Interviewer: The target is a UPF0033 domain-containing protein from Thermodesulfobacteriota: MKRIDARGLSCPQPVVLTQKELKEKFNVLEVIVDNEVSKENILRLVKRNGMNAALRKEGDDIVITIEK

The starting binder is a nanobody, numbered sequentially along its chain: EVQLLESGGGLVQAGDSLRLSCAASGRTISTYAVGWFRQAPGKEREFVAAISGRSGSTYYADSVKGRFTISRDNAKNTVYLQMNSLKPEDTAIYYCAADRIYVEDSPMKEEDVDYWGQGTQVTVSS

This is the structural model for those sequences.
């Protein structure tokens, strides 16, 4: 499992970091974001790549779990 | 592509149990969220239950909570809906649904469903 903590990062950094890791080999990728814009942009990226994602809340944060 | 095939529907009496199966073909659905929806005559299709692919977390509509159990057998590429203590109000066509992107601990959104089954009829007589 690989994890990206993208909290506190300005747009477009959360998406850029996620896209970089999607090009690598992984079983499960977790991305932590703290805002809806980053969440929505990452979900669009996941869908474009034909991957699956589950979302859960952890306090005010959103954890996006991505699988191929 | 994924094809979903529901089975296990039928005619039962109030208080009976019934188990629905949703078998997937075309590819594995182990990482998809899978849900059940139902549509009673003259009503809109409504959410019943969902199970997350990754965590196996489950969520139920209030009307079925405590009576229905959703489960997953990834070795058989199949999701089940165990329906206990059935009521006439549970009479409907039950549809299996698979979704690539799912918000855990919430109802599956009909507009976000990627694949639908054809439905199986459940009829509960009094």
């Amino acid at each position: 499992m690989k994890r990206i903590d993208a909290r506190g990062l300005s747009c477009p950094q959360p998406v850029v970091l996620t896209q970089k890791e999607l090009k690598e080999k992984f079983n499960v990728l977790e991305v932590i974001v703290d805002n809806e814009v980053s969440k929505e942009n990452i979900l669009r990226l996941v869908k474009r790549n034909g991957m699956n994602a589950a979302l859960r809340k952890e306090g005010d944060d959103i954890v996006i779990t991505i699988e191929k | 592509e994924v094809q979903l095939l529901e089975s296990g529907g039928g005619l039962v009496q109030a208080g009976d149990s019934l188990r629905l199966s949703c078998a997937a073909s075309g590819r594995t659905i182990s990482t998809y969220a899978v849900g059940w929806f139902r549509q009673a005559p003259g009503k809109e299709r409504e959410f019943v239950a969902a199970i997350s692919g990754r965590s196996g977390s489950t969520y139920y509509a209030d009307s079925v909570k405590g009576r229905f159990t959703i489960s997953r057998d990834n070795a058989k590429n199949t999701v089940y809906l165990q329906m206990n203590s059935l009521k006439p109000e549970d009479t409907a066509i039950y549809y299996c649904a698979a979704d690539r992107i799912y918000v855990e601990d919430s109802p599956m959104k009909e507009e976000d469903v990627d694949y639908w089954g054809q439905g199986t009829q459940v009829t509960v007589s009094s």

Designer: All structures and changes in binding here are computed, not measured.

Interviewer: In the first round, does T31S+Y102F help or hurt the binder?

Designer: It is predicted to help, and becomes the template for further replacements. The starting nanobody has no reliable placement. Now S31, in CDR1, touches target N52 and hydrogen-bonds to E67, while the backbone of F102, in CDR3, pairs with target A53 and L55. Either replacement could be responsible.

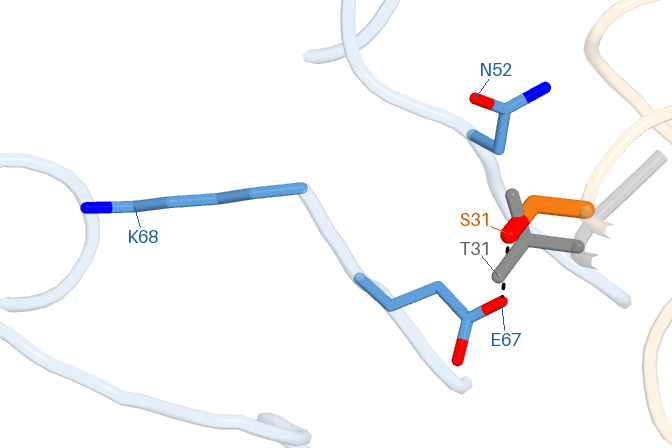
T31S near target N52, E67 and K68, with old side chains gray, new ones orange and target residues blue. Only one of the repeated predictions is pictured each time, with dashes for its possible hydrogen bonds; the description keeps to bonds found in a majority of the models.

Interviewer: What happens to affinity with I101T+D114Q?

Designer: Predicted affinity falls sharply, and the placement becomes uncertain. In the template, I101 rests against target L43, K47 and A53, and D114 forms a salt bridge with K47. Threonine offers less hydrophobic surface and glutamine lacks the charge, so both may contribute.

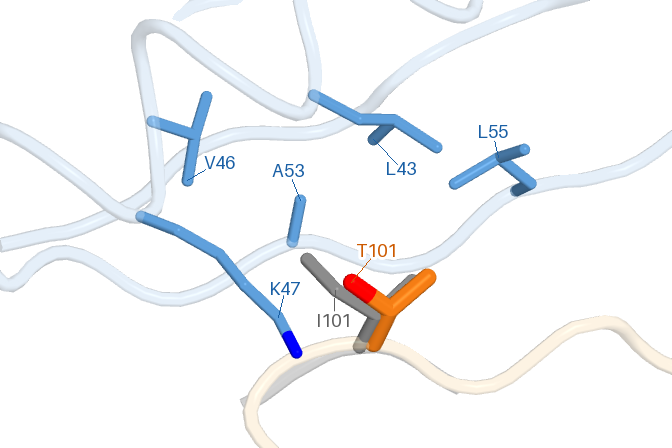
I101T laid onto the template's pose, near target L43, V46 and K47.

Interviewer: How does D99G+D112W bind compared with the template?

Designer: More weakly in the prediction, with no dependable pose. Both CDR3 aspartates engage target K47, D99 through a salt bridge and D112 through a backbone hydrogen bond. Removing negative charge near that lysine may be the cost.

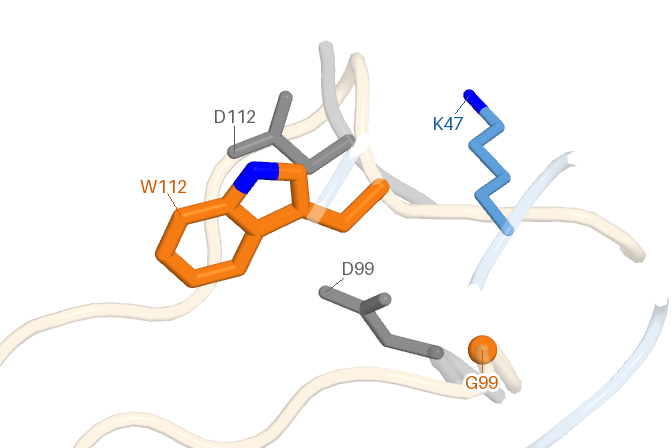
D99G+D112W with target K47.

Interviewer: Does Y32R+I101M help or hurt?

Designer: It is predicted to hurt badly, leaving the pose unresolved. The template's Y32 leans on target N52. Arginine trades that ring for a flexible charged chain, and methionine may fit the target's helix less snugly than branched isoleucine.

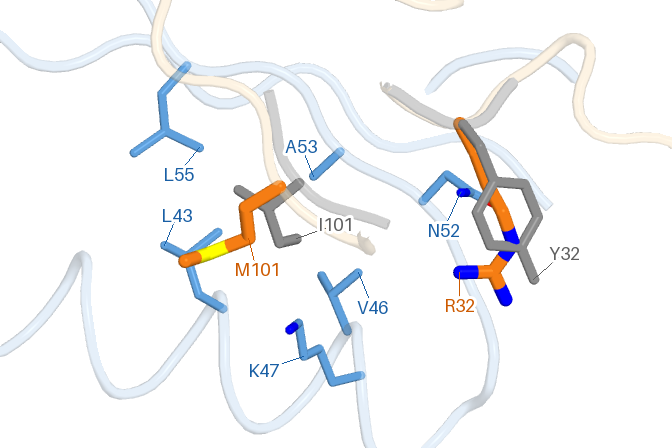
Y32R+I101M laid onto the template's pose, near target L43, K47 and N52.

Interviewer: What does S31Y+F102Y do to affinity?

Designer: Computed affinity drops steeply, and no clear pose remains. Tyrosine may be too bulky where the binder's S31 meets target N52 and E67. Position 102 bonds through its backbone, so its added hydroxyl is a less obvious suspect.

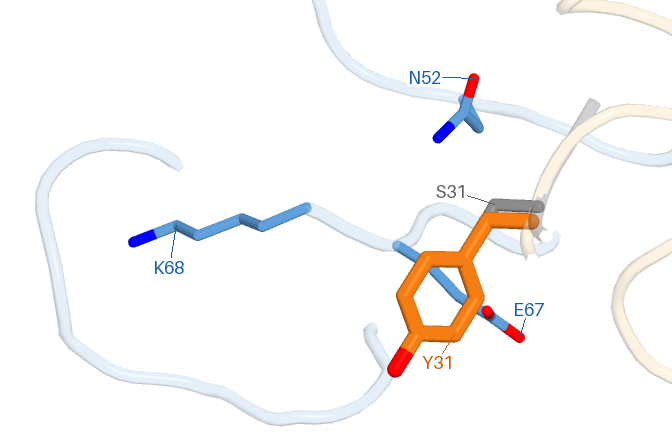
S31Y near target N52, E67 and K68.

Interviewer: How does R100Y+D112G compare?

Designer: It is expected to bind far more weakly, without a settled position. The template's R100 lies along target G50 and N52 and hydrogen-bonds to the G50 backbone, which a rigid ring may be unable to copy. Glycine at 112 could also loosen CDR3 near target K47.

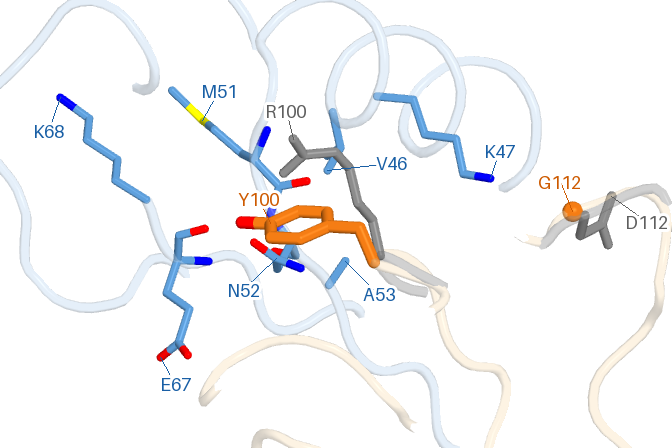
R100Y+D112G laid onto the template's pose, near target K47, M51 and N52.

Interviewer: Does Y32H+R54H help or hurt?

Designer: It hurts in the model, and the docking turns uncertain. The template's R54, in CDR2, touches target V28 and T65 and forms a salt bridge with E67. Histidine is shorter and mostly neutral, and at 32 it offers target N52 a smaller ring. The two effects cannot be separated here.

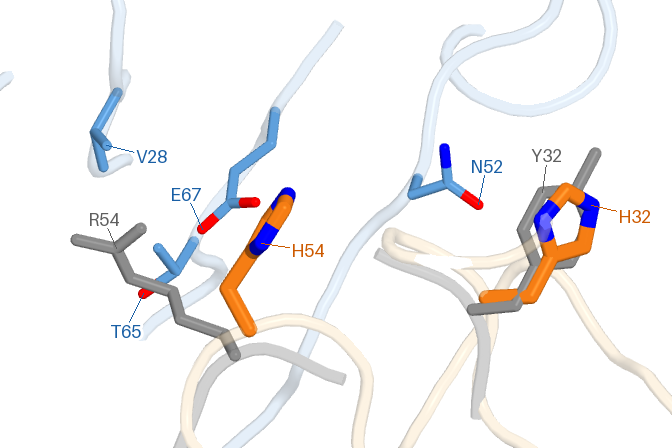
Y32H+R54H near target V28, N52, T65 and E67.

Interviewer: What happens to affinity with S31A+I101L?

Designer: It is predicted to plunge, with no trustworthy pose. Alanine lacks the hydroxyl that S31 offers target E67. Leucine stays hydrophobic but branches differently, so shape may matter against target L43 and K47.

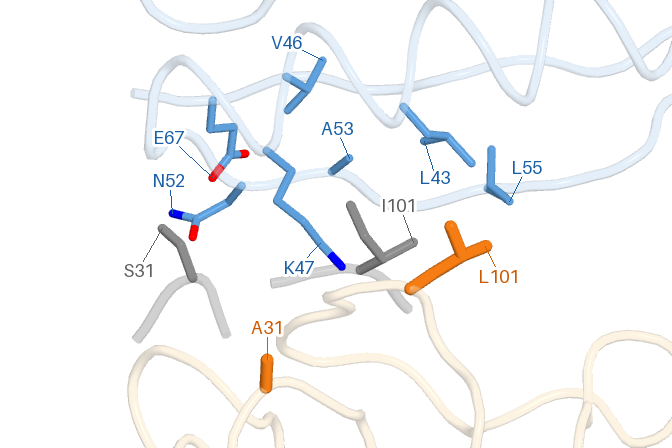
S31A+I101L near target L43, K47, N52 and E67.

Interviewer: How does S31R+E104R bind?

Designer: Less tightly, by prediction, and its placement is unclear. The template's E104 pairs with the target's L55 backbone and lies against R56, which might repel another arginine. Arginine at 31 could complement target E67 but may be too large.

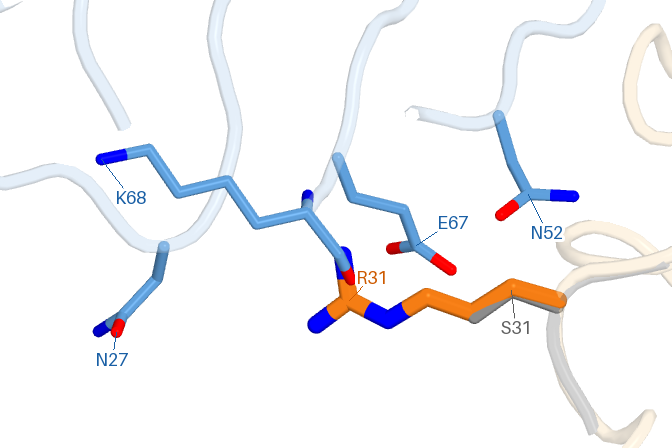
S31R laid onto the template's pose, near target N52, E67 and K68.

Interviewer: Does Y32K+I101E help or hurt?

Designer: It hurts greatly in the prediction, and no convincing pose emerges. Lysine removes the ring beside target N52, while glutamate brings a charge to the hydrophobic patch around target L43, probably a poor match despite nearby K47.

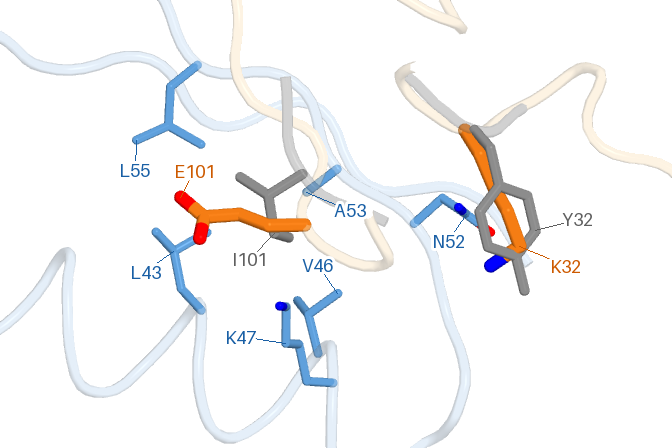
Y32K+I101E laid onto the template's pose, near target L43, K47 and N52.

Interviewer: What happens to affinity with V103W?

Designer: Predicted affinity rises greatly, making this the template. Valine in this CDR3 position reaches only target L55, whereas tryptophan spreads across K39, L55, R56, K57 and I62. Its broad ring probably covers hydrophobic surface, including the stems of the charged side chains. The binder's I101 also trades target A53 for V46. D99 and D114 lose their salt bridges to target K47, so those appear dispensable.

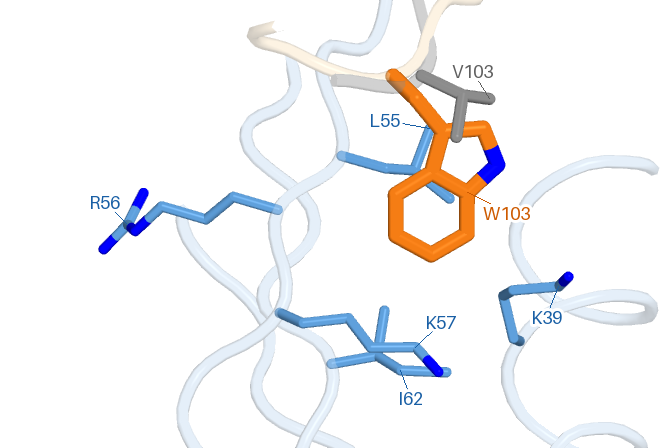
V103W among target K39, L55, R56, K57 and I62.

Interviewer: How does F102W+E104I compare with that template?

Designer: Its modelled binding is much weaker. Both positions keep their backbone bonds but lose contact with target A54, and I104 touches target R56 instead. The binder's S31 swaps target E67 for the K68 backbone, and I101 leaves V46. Tryptophan's bulk or the lost negative charge may shift the fit.

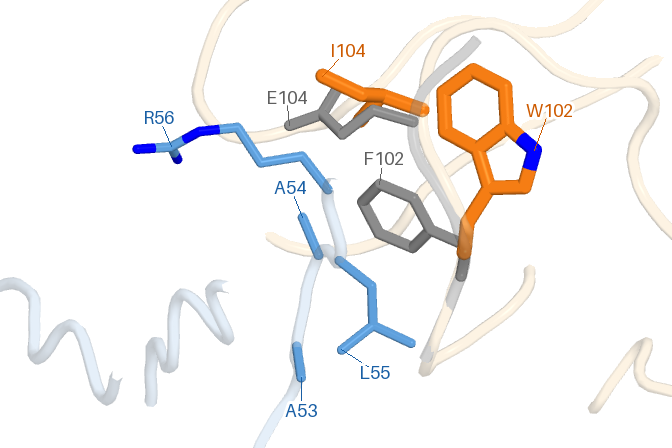
F102W+E104I near target A53, A54, L55 and R56.

Interviewer: Does R100N help or hurt?

Designer: It is predicted to hurt. Asparagine keeps arginine's contacts with target M51, N52 and A53. Elsewhere, S31 loses a backbone bond to target N52, while the binder's R27 gains a bond to G50 and I101 regains A53. Arginine's length or charge may matter, but the contacts don't explain the decline.

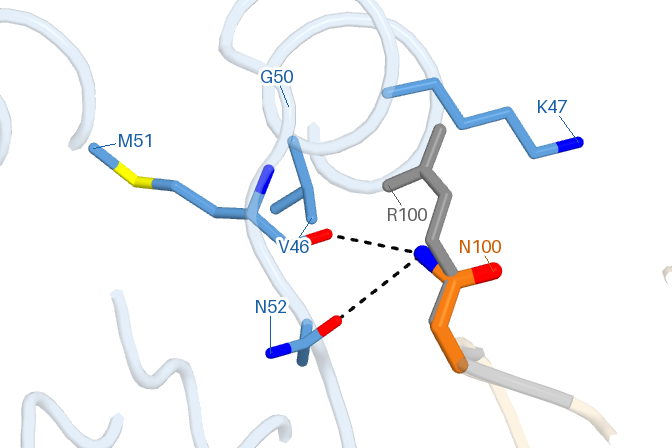
R100N near target G50, M51 and N52.

Interviewer: What does R54G+E104D do to affinity?

Designer: Computed affinity falls a long way, and the pose becomes doubtful. Glycine removes the side chain reaching target V28, A54, T65 and E67. Aspartate keeps the charge at 104 but shortens its reach toward target A54.

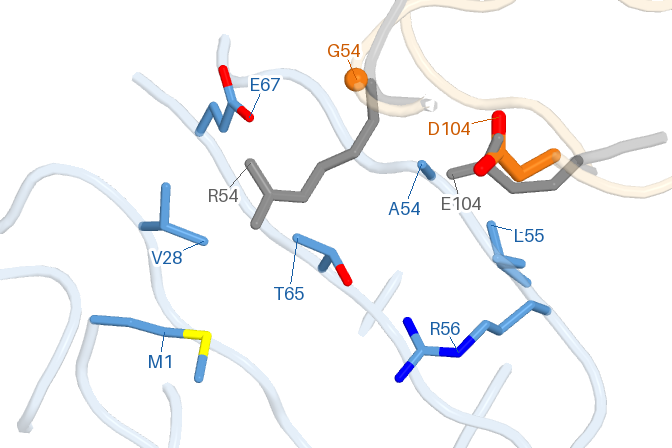
R54G+E104D near target A54, R56, T65 and E67.

Interviewer: How does S31F+R100Y bind?

Designer: Far more weakly in the model, with no reliable placement. The template's S31 and R100 both touch target N52 and make hydrogen bonds around it. Aromatic rings may crowd this polar spot.

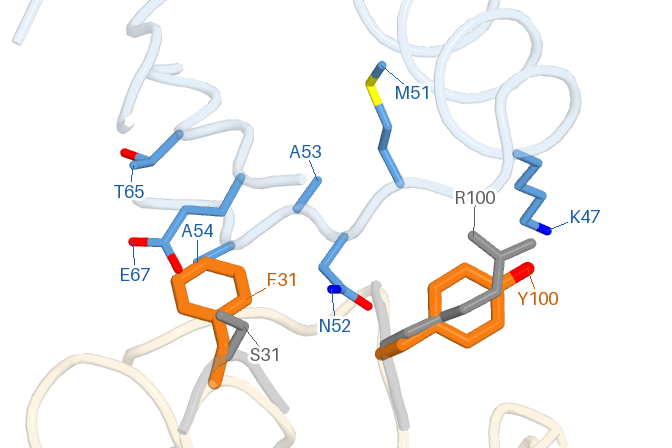
S31F+R100Y near target M51, N52 and E67.

Interviewer: Does S31N+W103V help or hurt?

Designer: It is expected to hurt severely. N31 keeps target N52 but exchanges E67 for the K68 backbone. Valine at 103 again touches only target L55, and the returning salt bridge from D99 to target K47 does not compensate. Given V103W alone, losing tryptophan probably explains much of this.

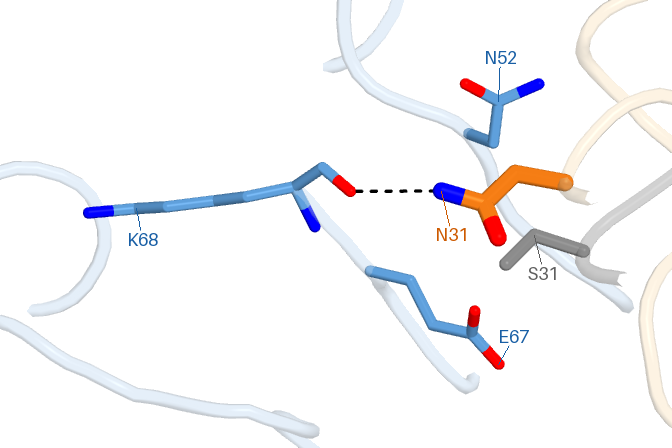
S31N near target N52, E67 and K68.

Interviewer: What happens to affinity with R54H+F102Y?

Designer: Predicted affinity rises, and this becomes the template. H54 keeps target T65, gives up V28 and A54, and replaces the E67 salt bridge with a hydrogen bond, while S31 loses its own bond to E67. Y102 keeps phenylalanine's contacts. None of that explains the gain, but it suggests that Y32H and S31Y were the liabilities in the earlier pairings.

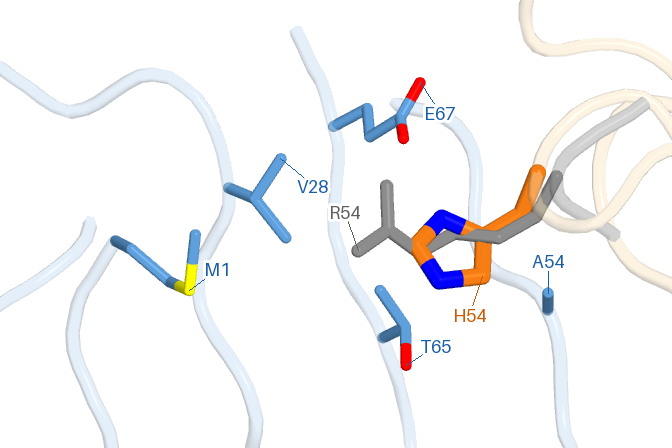
R54H near target V28, T65 and E67.

Interviewer: How does Y102F+E104Y compare?

Designer: Its predicted binding is far weaker. F102 keeps the same contacts, and Y104 adds side-chain contact with target L55 but carries no charge to complement R56. The binder's S31 pulls away from target N52 and E67, and new contacts from H54, D99 and R100 do not make up the difference.

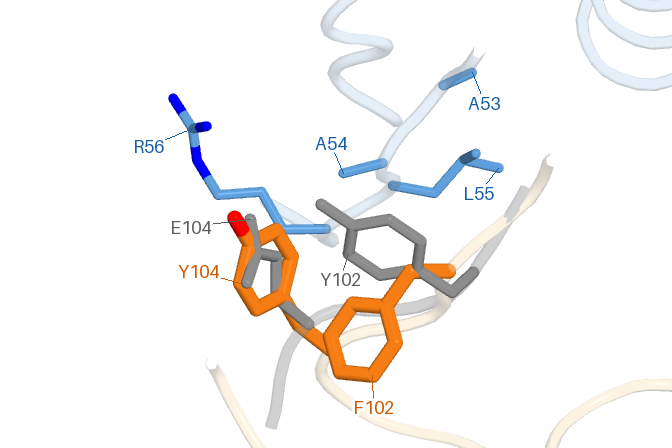
Y102F+E104Y near target A53, A54, L55 and R56.

Interviewer: Does Y32F+E104Y help or hurt?

Designer: It hurts heavily in the prediction. F32 only grazes target N52, and I101 loses target V46, though H54 gains contact with E67. Y104 retains glutamate's contacts, so its missing charge is again a suspect, although never changed alone.

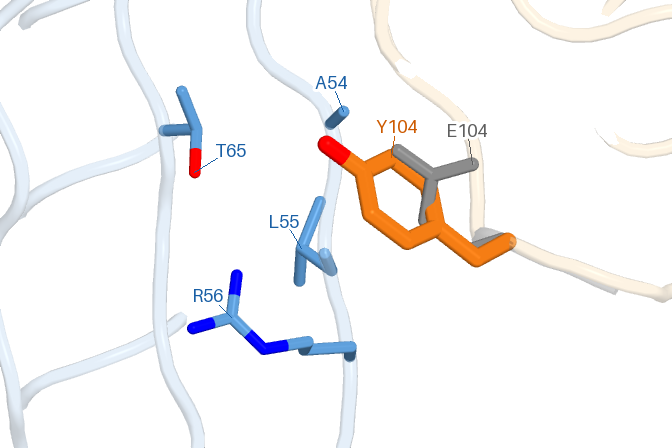
E104Y near target A54, L55 and R56.

Interviewer: Which design is best overall?

Designer: The one carrying T31S+R54H+V103W, with 102 back to tyrosine. It has a confident modelled interface and is predicted to bind far better than the start: EVQLLESGGGLVQAGDSLRLSCAASGRTISSYAVGWFRQAPGKEREFVAAISGHSGSTYYADSVKGRFTISRDNAKNTVYLQMNSLKPEDTAIYYCAADRIYWEDSPMKEEDVDYWGQGTQVTVSS

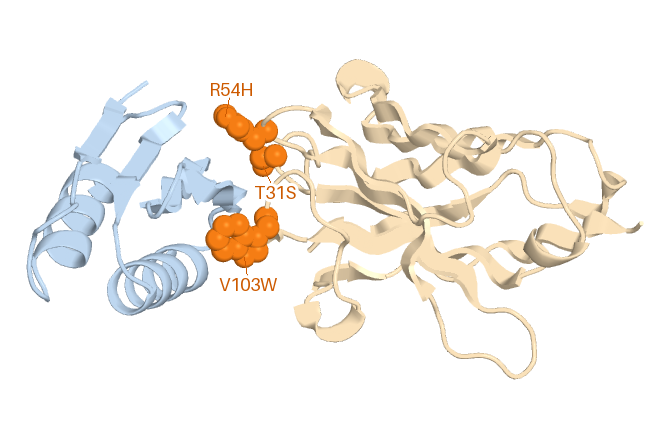
The final complex, target pale blue and binder pale orange, with side chains that differ from the start as orange spheres.

Interviewer: What does this target want from a binder?

Designer: The predictions favor a CDR3 whose backbone, at 100, 102 and 104, pairs with the target strand at A53 and L55. The clearest side-chain preference is tryptophan at 103, covering target L55, R56, K57 and I62, followed by arginine over asparagine at 100, beside target G50 to N52.

Paired replacements give weaker evidence. They favor isoleucine at 101 against target L43, V46 and K47, tyrosine or phenylalanine at 102, and glutamate at 104 beside target R56. Around target N52 they favor a small serine at 31 and tyrosine at 32, with histidine or arginine at 54 reaching target E67.

The predictions argue against bulk at 31, shrinking 103, altering 101 or 104, and trading tryptophan's broad contact for salt bridges to target K47.